A nanobody against a bacterial nuclear transport factor 2 family protein

The target was a bacterial protein of the nuclear transport factor 2 family, or possibly one domain of it. Its site combined aromatic and aliphatic side chains from helices and strands with acidic loops and several basic residues.

Target sequence: MNSQEGLEYIRGYFDDLFVKRNIDTLDDYLDKSYFDDDIGDPSVDHIQNSKEFLQNLFSCEPAINVEVLDAKVYDAVITAYLEWYKMNSNNRETIRKGVAIFVMNGKQIVKRHTFIYQSSEKVN

Starting nanobody: EVQLQASGGGLVQAGGSLRLSCAASRSLRDFFLFGWYRQAPGKQRELVASIFTERSTNYPDSVKGRFAISRDNAENTVYLQMNSLKPEDTAVYYCNTGNANFELFWGQGTQVTVSS

No binder described here was made or assayed; all structures and outcomes were computed. Residues are numbered sequentially along each chain, not by an antibody scheme.

At the start, the binder's CDR3 set Phe102 among target Tyr13, Phe14, Phe18 and Phe53, with Asn99, Asn101 and Glu103 near target Asp36. CDR1 lay against target Phe53 and Trp84, and CDR2 against target Leu57, Cys60 and Glu61. Each mutant was built on the best design so far, and its replacements were carried forward only where stated.

After R55Y and N99L, the binder was predicted to hold the target far more loosely than the starting design did. In CDR3, leucine could not keep the hydrogen bond from Asn99 to target Asp36, while CDR2 position 55 lost only a marginal contact. A hydrocarbon beside the acidic loop was the likelier cause.

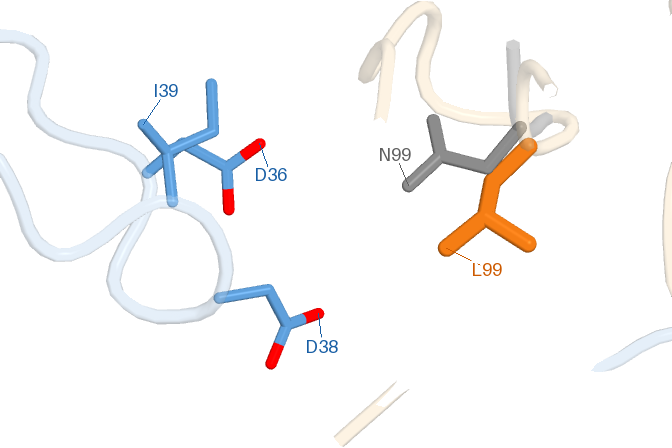
N99L is shown near target Asp36, Asp38 and Ile39, with the old side chain gray, the new one orange and target residues blue. In every panel, a dashed line is a polar contact in that particular model; the text follows the consensus of the predictions, so the two can differ.

Versus the best design so far, the F32M and N101W mutant was predicted to bind far worse. Binder Asn101 had hydrogen-bonded to target Asp36, Arg112 and Thr114; tryptophan instead leaned on target Leu82, Trp84 and Thr114, leaving just a backbone bond to Arg112. In CDR1, Met32 lost target Phe53 and Ile116. The added bulk apparently did not repay these losses.

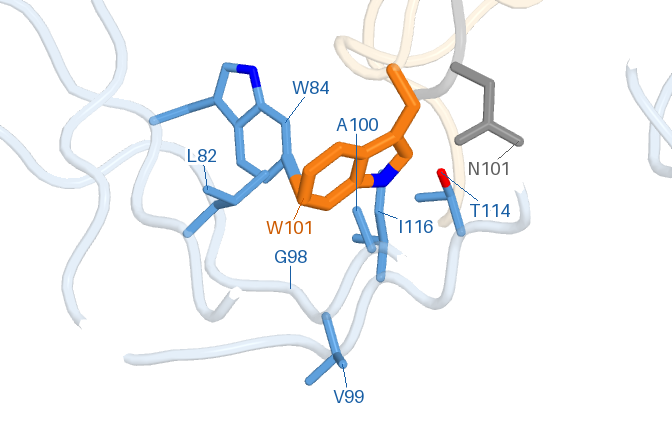
N101W is shown beside target Leu82, Trp84 and Thr114.

The mutant with L33N and L104F was classed by prediction as affinity-reducing. In CDR1, Leu33 had rested on target Phe53, Asn56, Leu57 and Cys60, a largely nonpolar helical face that asparagine only grazed. That loss probably outweighed the new contacts of binder Phe104 with target Asn49 and Asn56.

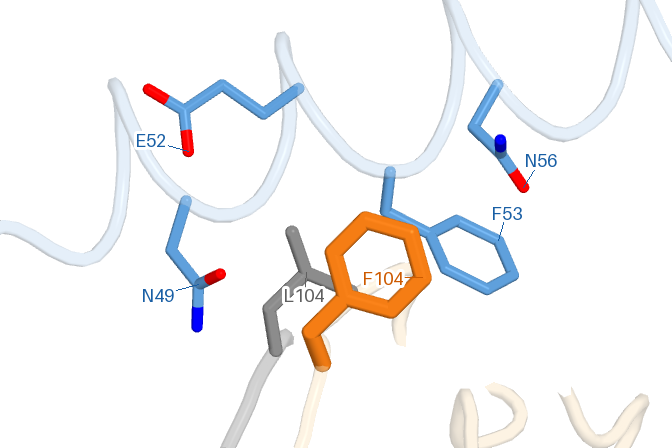
L104F is shown beside target Asn49, Glu52, Phe53 and Asn56.

The R26K and I51V mutant was modelled as roughly equivalent to the best design so far. Both replacements were conservative and peripheral: binder position 26 lost a faint contact with target Asp38, and position 51 still just brushed target Cys60.

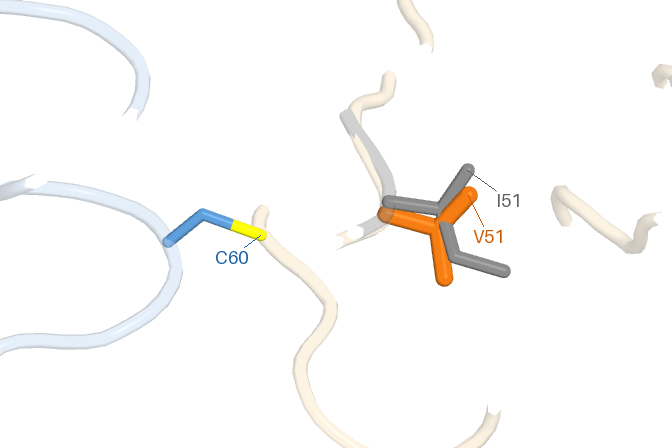
I51V is shown near target Cys60.

With L33I, G98T and F102T, the predicted binding was essentially undisturbed. Binder Thr102 left the aromatic cluster for target Asp36 and Ile39, Thr98 settled against target Phe53, and Ile33 kept most of leucine's contacts. New hydrogen bonds from binder Asn99 and the Asn101 backbone may have helped offset the lost ring.

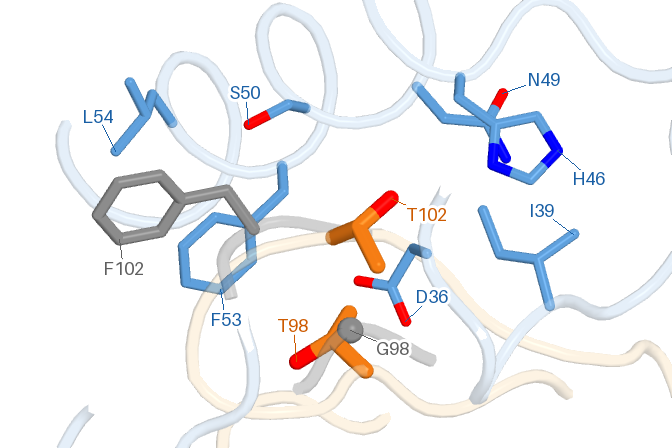
F102T and G98T are shown with target Asp36, Ile39 and Phe53.

After I51N and E103N, the binder was expected to grip more tightly than the best design so far, and both replacements were kept. In CDR3, Glu103 had placed a negative charge beside target Asp36. Neutral asparagine hydrogen-bonded to that aspartate instead, plausibly relieving repulsion, though it gave up bonds to target His46 and Asn49. Binder Asn51 made no lasting contact.

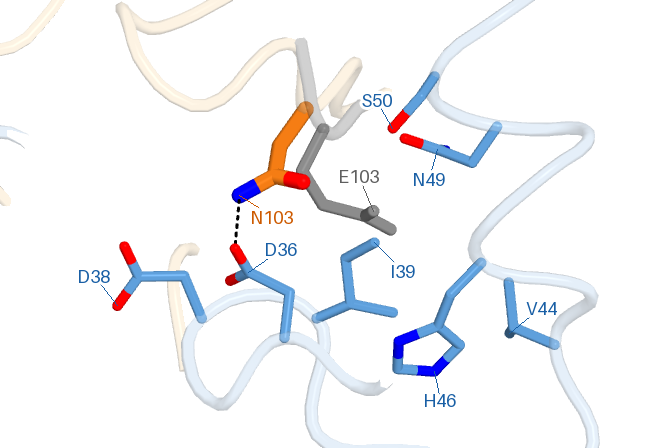
E103N is shown with target Asp36, Ile39, His46 and Asn49.

Versus the new best design, the F32Y and L104G mutant was predicted to bind about equally well. Both binder positions lost contact with target Phe53, but Tyr32 still met target Trp84 and Arg96, and Gly104 retained the backbone hydrogen bond to target Asn49, which needs no side chain.

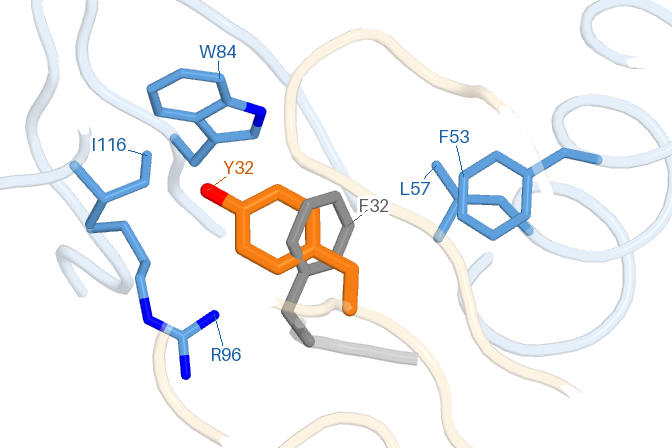
F32Y is shown with target Phe53, Trp84 and Arg96.

The mutant with T53I and N103D was computed to be strongly affinity-reducing. Binder Asp103 hydrogen-bonded to target Tyr34 and Ser50 but returned a carboxylate to the vicinity of target Asp36. Since Ile53 in CDR2 merely added contact with target Arg96, repulsion was the more plausible cause.

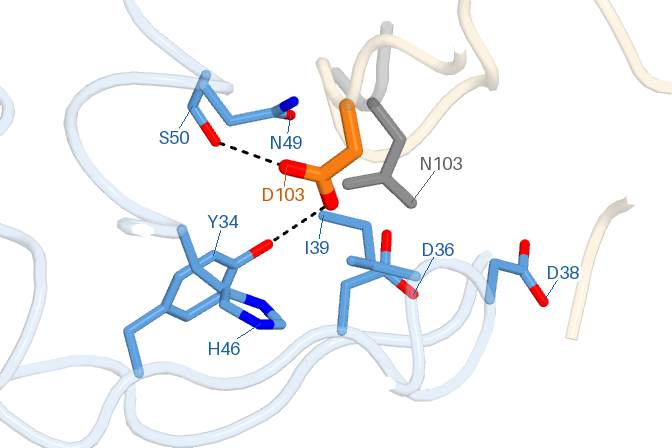
N103D is shown with target Tyr34, Asp36 and Ser50.

The F32I and T53I mutant behaved in the prediction as an improved binder and became the best design so far. Binder Ile32 kept target Phe53 and Trp84 but released Arg96, which binder Ile53 now touched along with target Ile95. Branched hydrocarbons seemed to suit this surface, and the result cast further suspicion on Asp103 in the preceding mutant.

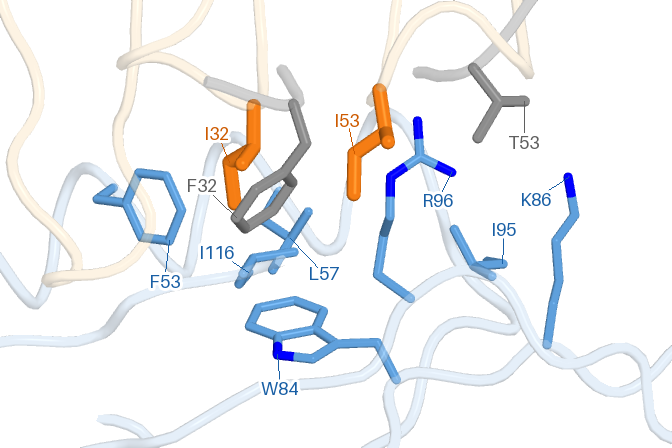
F32I and T53I are shown with target Phe53, Trp84, Ile95 and Arg96.

Owing to R29L, E54D and L104T, the predicted interaction was reinforced, and all three were retained. In CDR2, Glu54 had lacked a steady partner, whereas the shorter Asp54 formed a salt bridge with target Lys86, despite nearby target Glu61 and Glu93. Binder Thr104 kept the backbone bond to target Asn49 but lost Asn56, and binder position 29 stayed out of contact. The bridge offered the simplest explanation, although it was not tested alone.

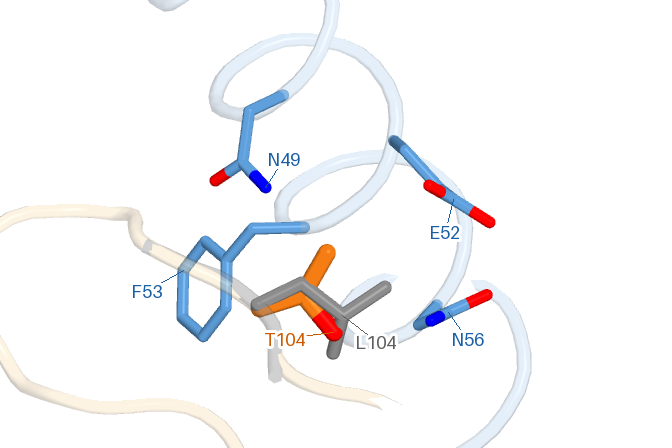
L104T is shown with target Asn49, Glu52, Phe53 and Asn56.

After the reversions I53T and T104L, the binder was predicted to hold on more loosely than the best design so far. Binder Leu104 regained target Asn56, but position 53 lost a backbone hydrogen bond to target Arg96. The bridge to target Lys86 also disappeared, suggesting that CDR2 sat less favorably.

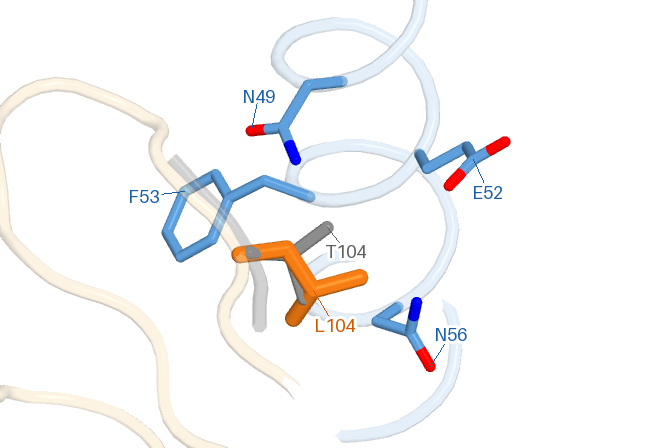
T104L is shown with target Glu52, Phe53 and Asn56.

Versus the best design so far, the D54E and N103E mutant was expected to bind worse. Binder Glu54 lost the bridge to target Lys86, while Glu103 exchanged a hydrogen bond for like-charge proximity to target Asp36 and Asp38. Either change could have been responsible.

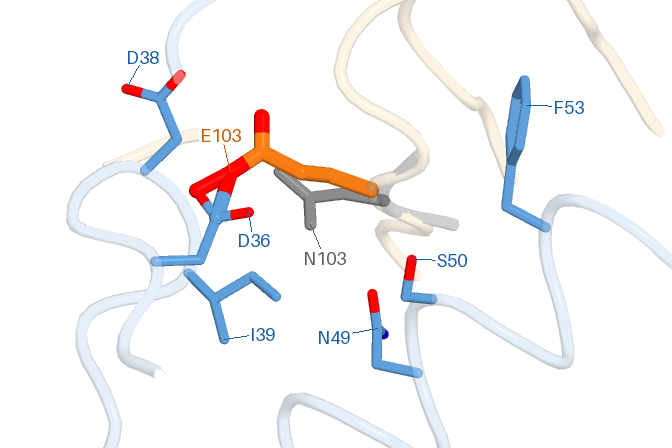
N103E is shown with target Asp36, Asp38 and Ile39.

The mutant with I53T and N103P was classed by prediction as strongly affinity-reducing. Binder Pro103, unable to donate a hydrogen bond, left target Asp36 and Ile39 for Gly40, and Thr53 lost target Arg96. The whole binder shifted, perhaps because proline constrained CDR3.

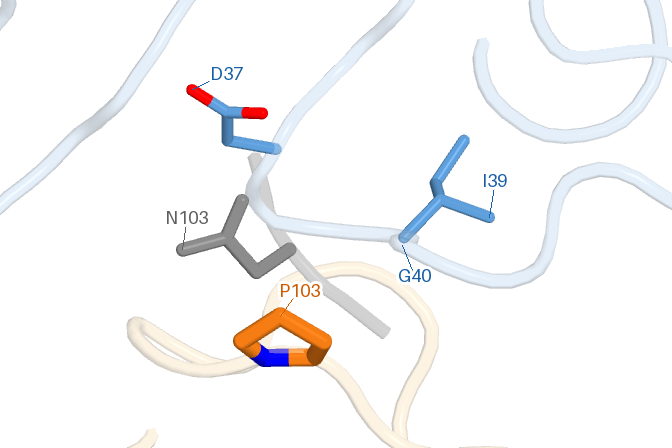
N103P is shown near target Ile39 and Gly40, with the old binder laid onto the new pose.

The N101H and F105D mutant was modelled as a severely compromised binder. In CDR3, Asn101 had hydrogen-bonded to target His113 and the Thr114 backbone; in a shifted pose, histidine bonded to target Asp36, Asp38 and Arg112 instead. Binder Asp105 gave up phenylalanine's packing against target Asp38 and Ile39 and approached target Asp41. The new bonds apparently could not make up for lost packing and added repulsion.

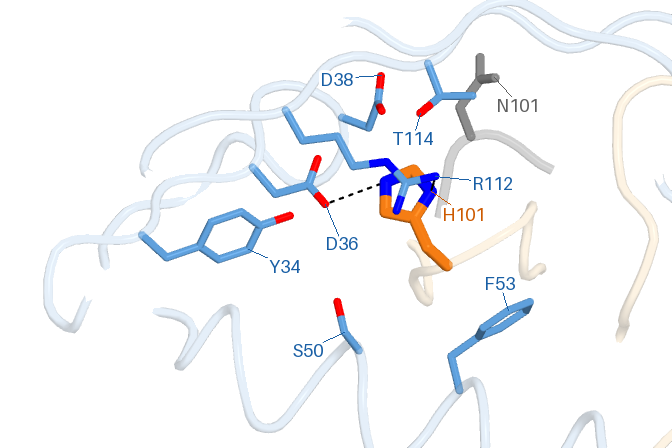
N101H is shown with target Asp36, Asp38, Arg112 and Thr114, with the old binder laid onto the new pose.

Owing to R26N, F102W and N103Q, the predicted interaction was undermined. Binder Trp102 still occupied the aromatic cluster and Gln103 still bonded to target Asp36, but Asn26 forfeited a salt bridge that Arg26 had by then formed with target Asp38. That loss, or strain from the larger CDR3 side chains, may have been the cause.

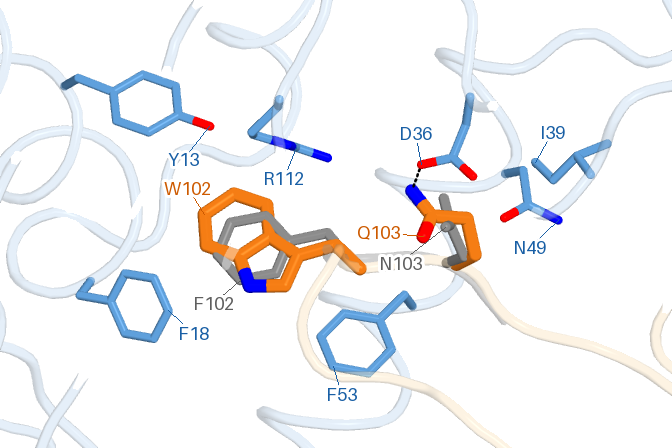
F102W and N103Q are shown with target Tyr13, Phe18, Asp36 and Phe53.

After F52K, S56Y and N101I, the binder was predicted to hold on far more loosely than the best design so far. It could not be placed reliably, so its new contacts were unknown. The replacements removed the Phe52 ring from target Leu57 and Ile64, the Ser56 bonds to target Glu61 and Lys86, and the amide of binder Asn101, probably weakening CDR2 and CDR3 together.

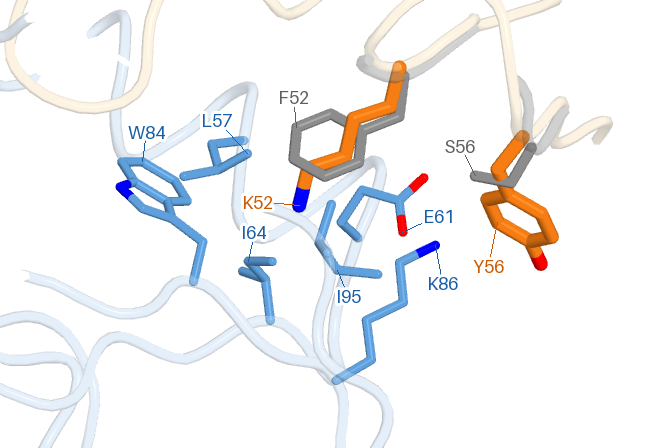
F52K and S56Y are shown near target Leu57, Glu61, Ile64 and Lys86, with the mutant laid onto the earlier design's pose.

The best design overall carried R29L, F32I, I51N, T53I, E54D, E103N and L104T. It was predicted to bind far better than the start, with a confidently modelled interface.

Final nanobody: EVQLQASGGGLVQAGGSLRLSCAASRSLLDFILFGWYRQAPGKQRELVASNFIDRSTNYPDSVKGRFAISRDNAENTVYLQMNSLKPEDTAVYYCNTGNANFNTFWGQGTQVTVSS

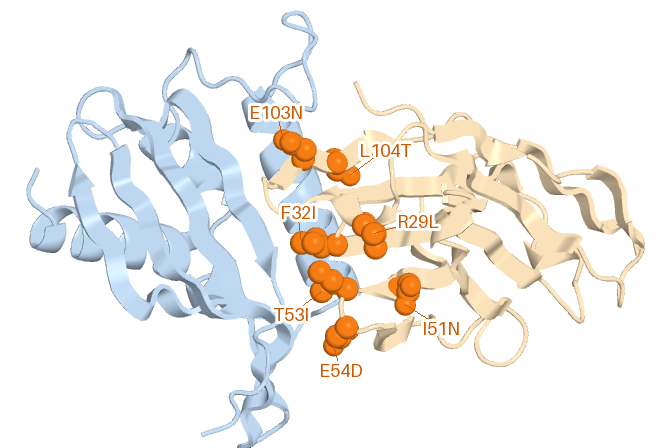
The final complex is shown with the target pale blue, the binder pale orange and the replaced side chains as orange spheres.

Against this target, the predictions favored hydrophobic packing flanked by matched polar groups. In CDR1 and CDR2, that meant nonpolar binder residues at 32, 33, 52 and 53, with Asp54 and Ser56 facing target Lys86 and Arg26 facing target Asp38. In CDR3, it meant small neutral amides at 99, 101 and 103, and Phe105 against target Ile39. Binder Phe102 filled the aromatic cluster, although one mutant did about as well without it, and position 104 kept its backbone bond with varied side chains. Mutants with acids at 103 or 105, proline at 103, a polar residue at 33, or bulkier groups at 101 were disfavored. Because replacements always came in groups, each of these preferences remained an inference.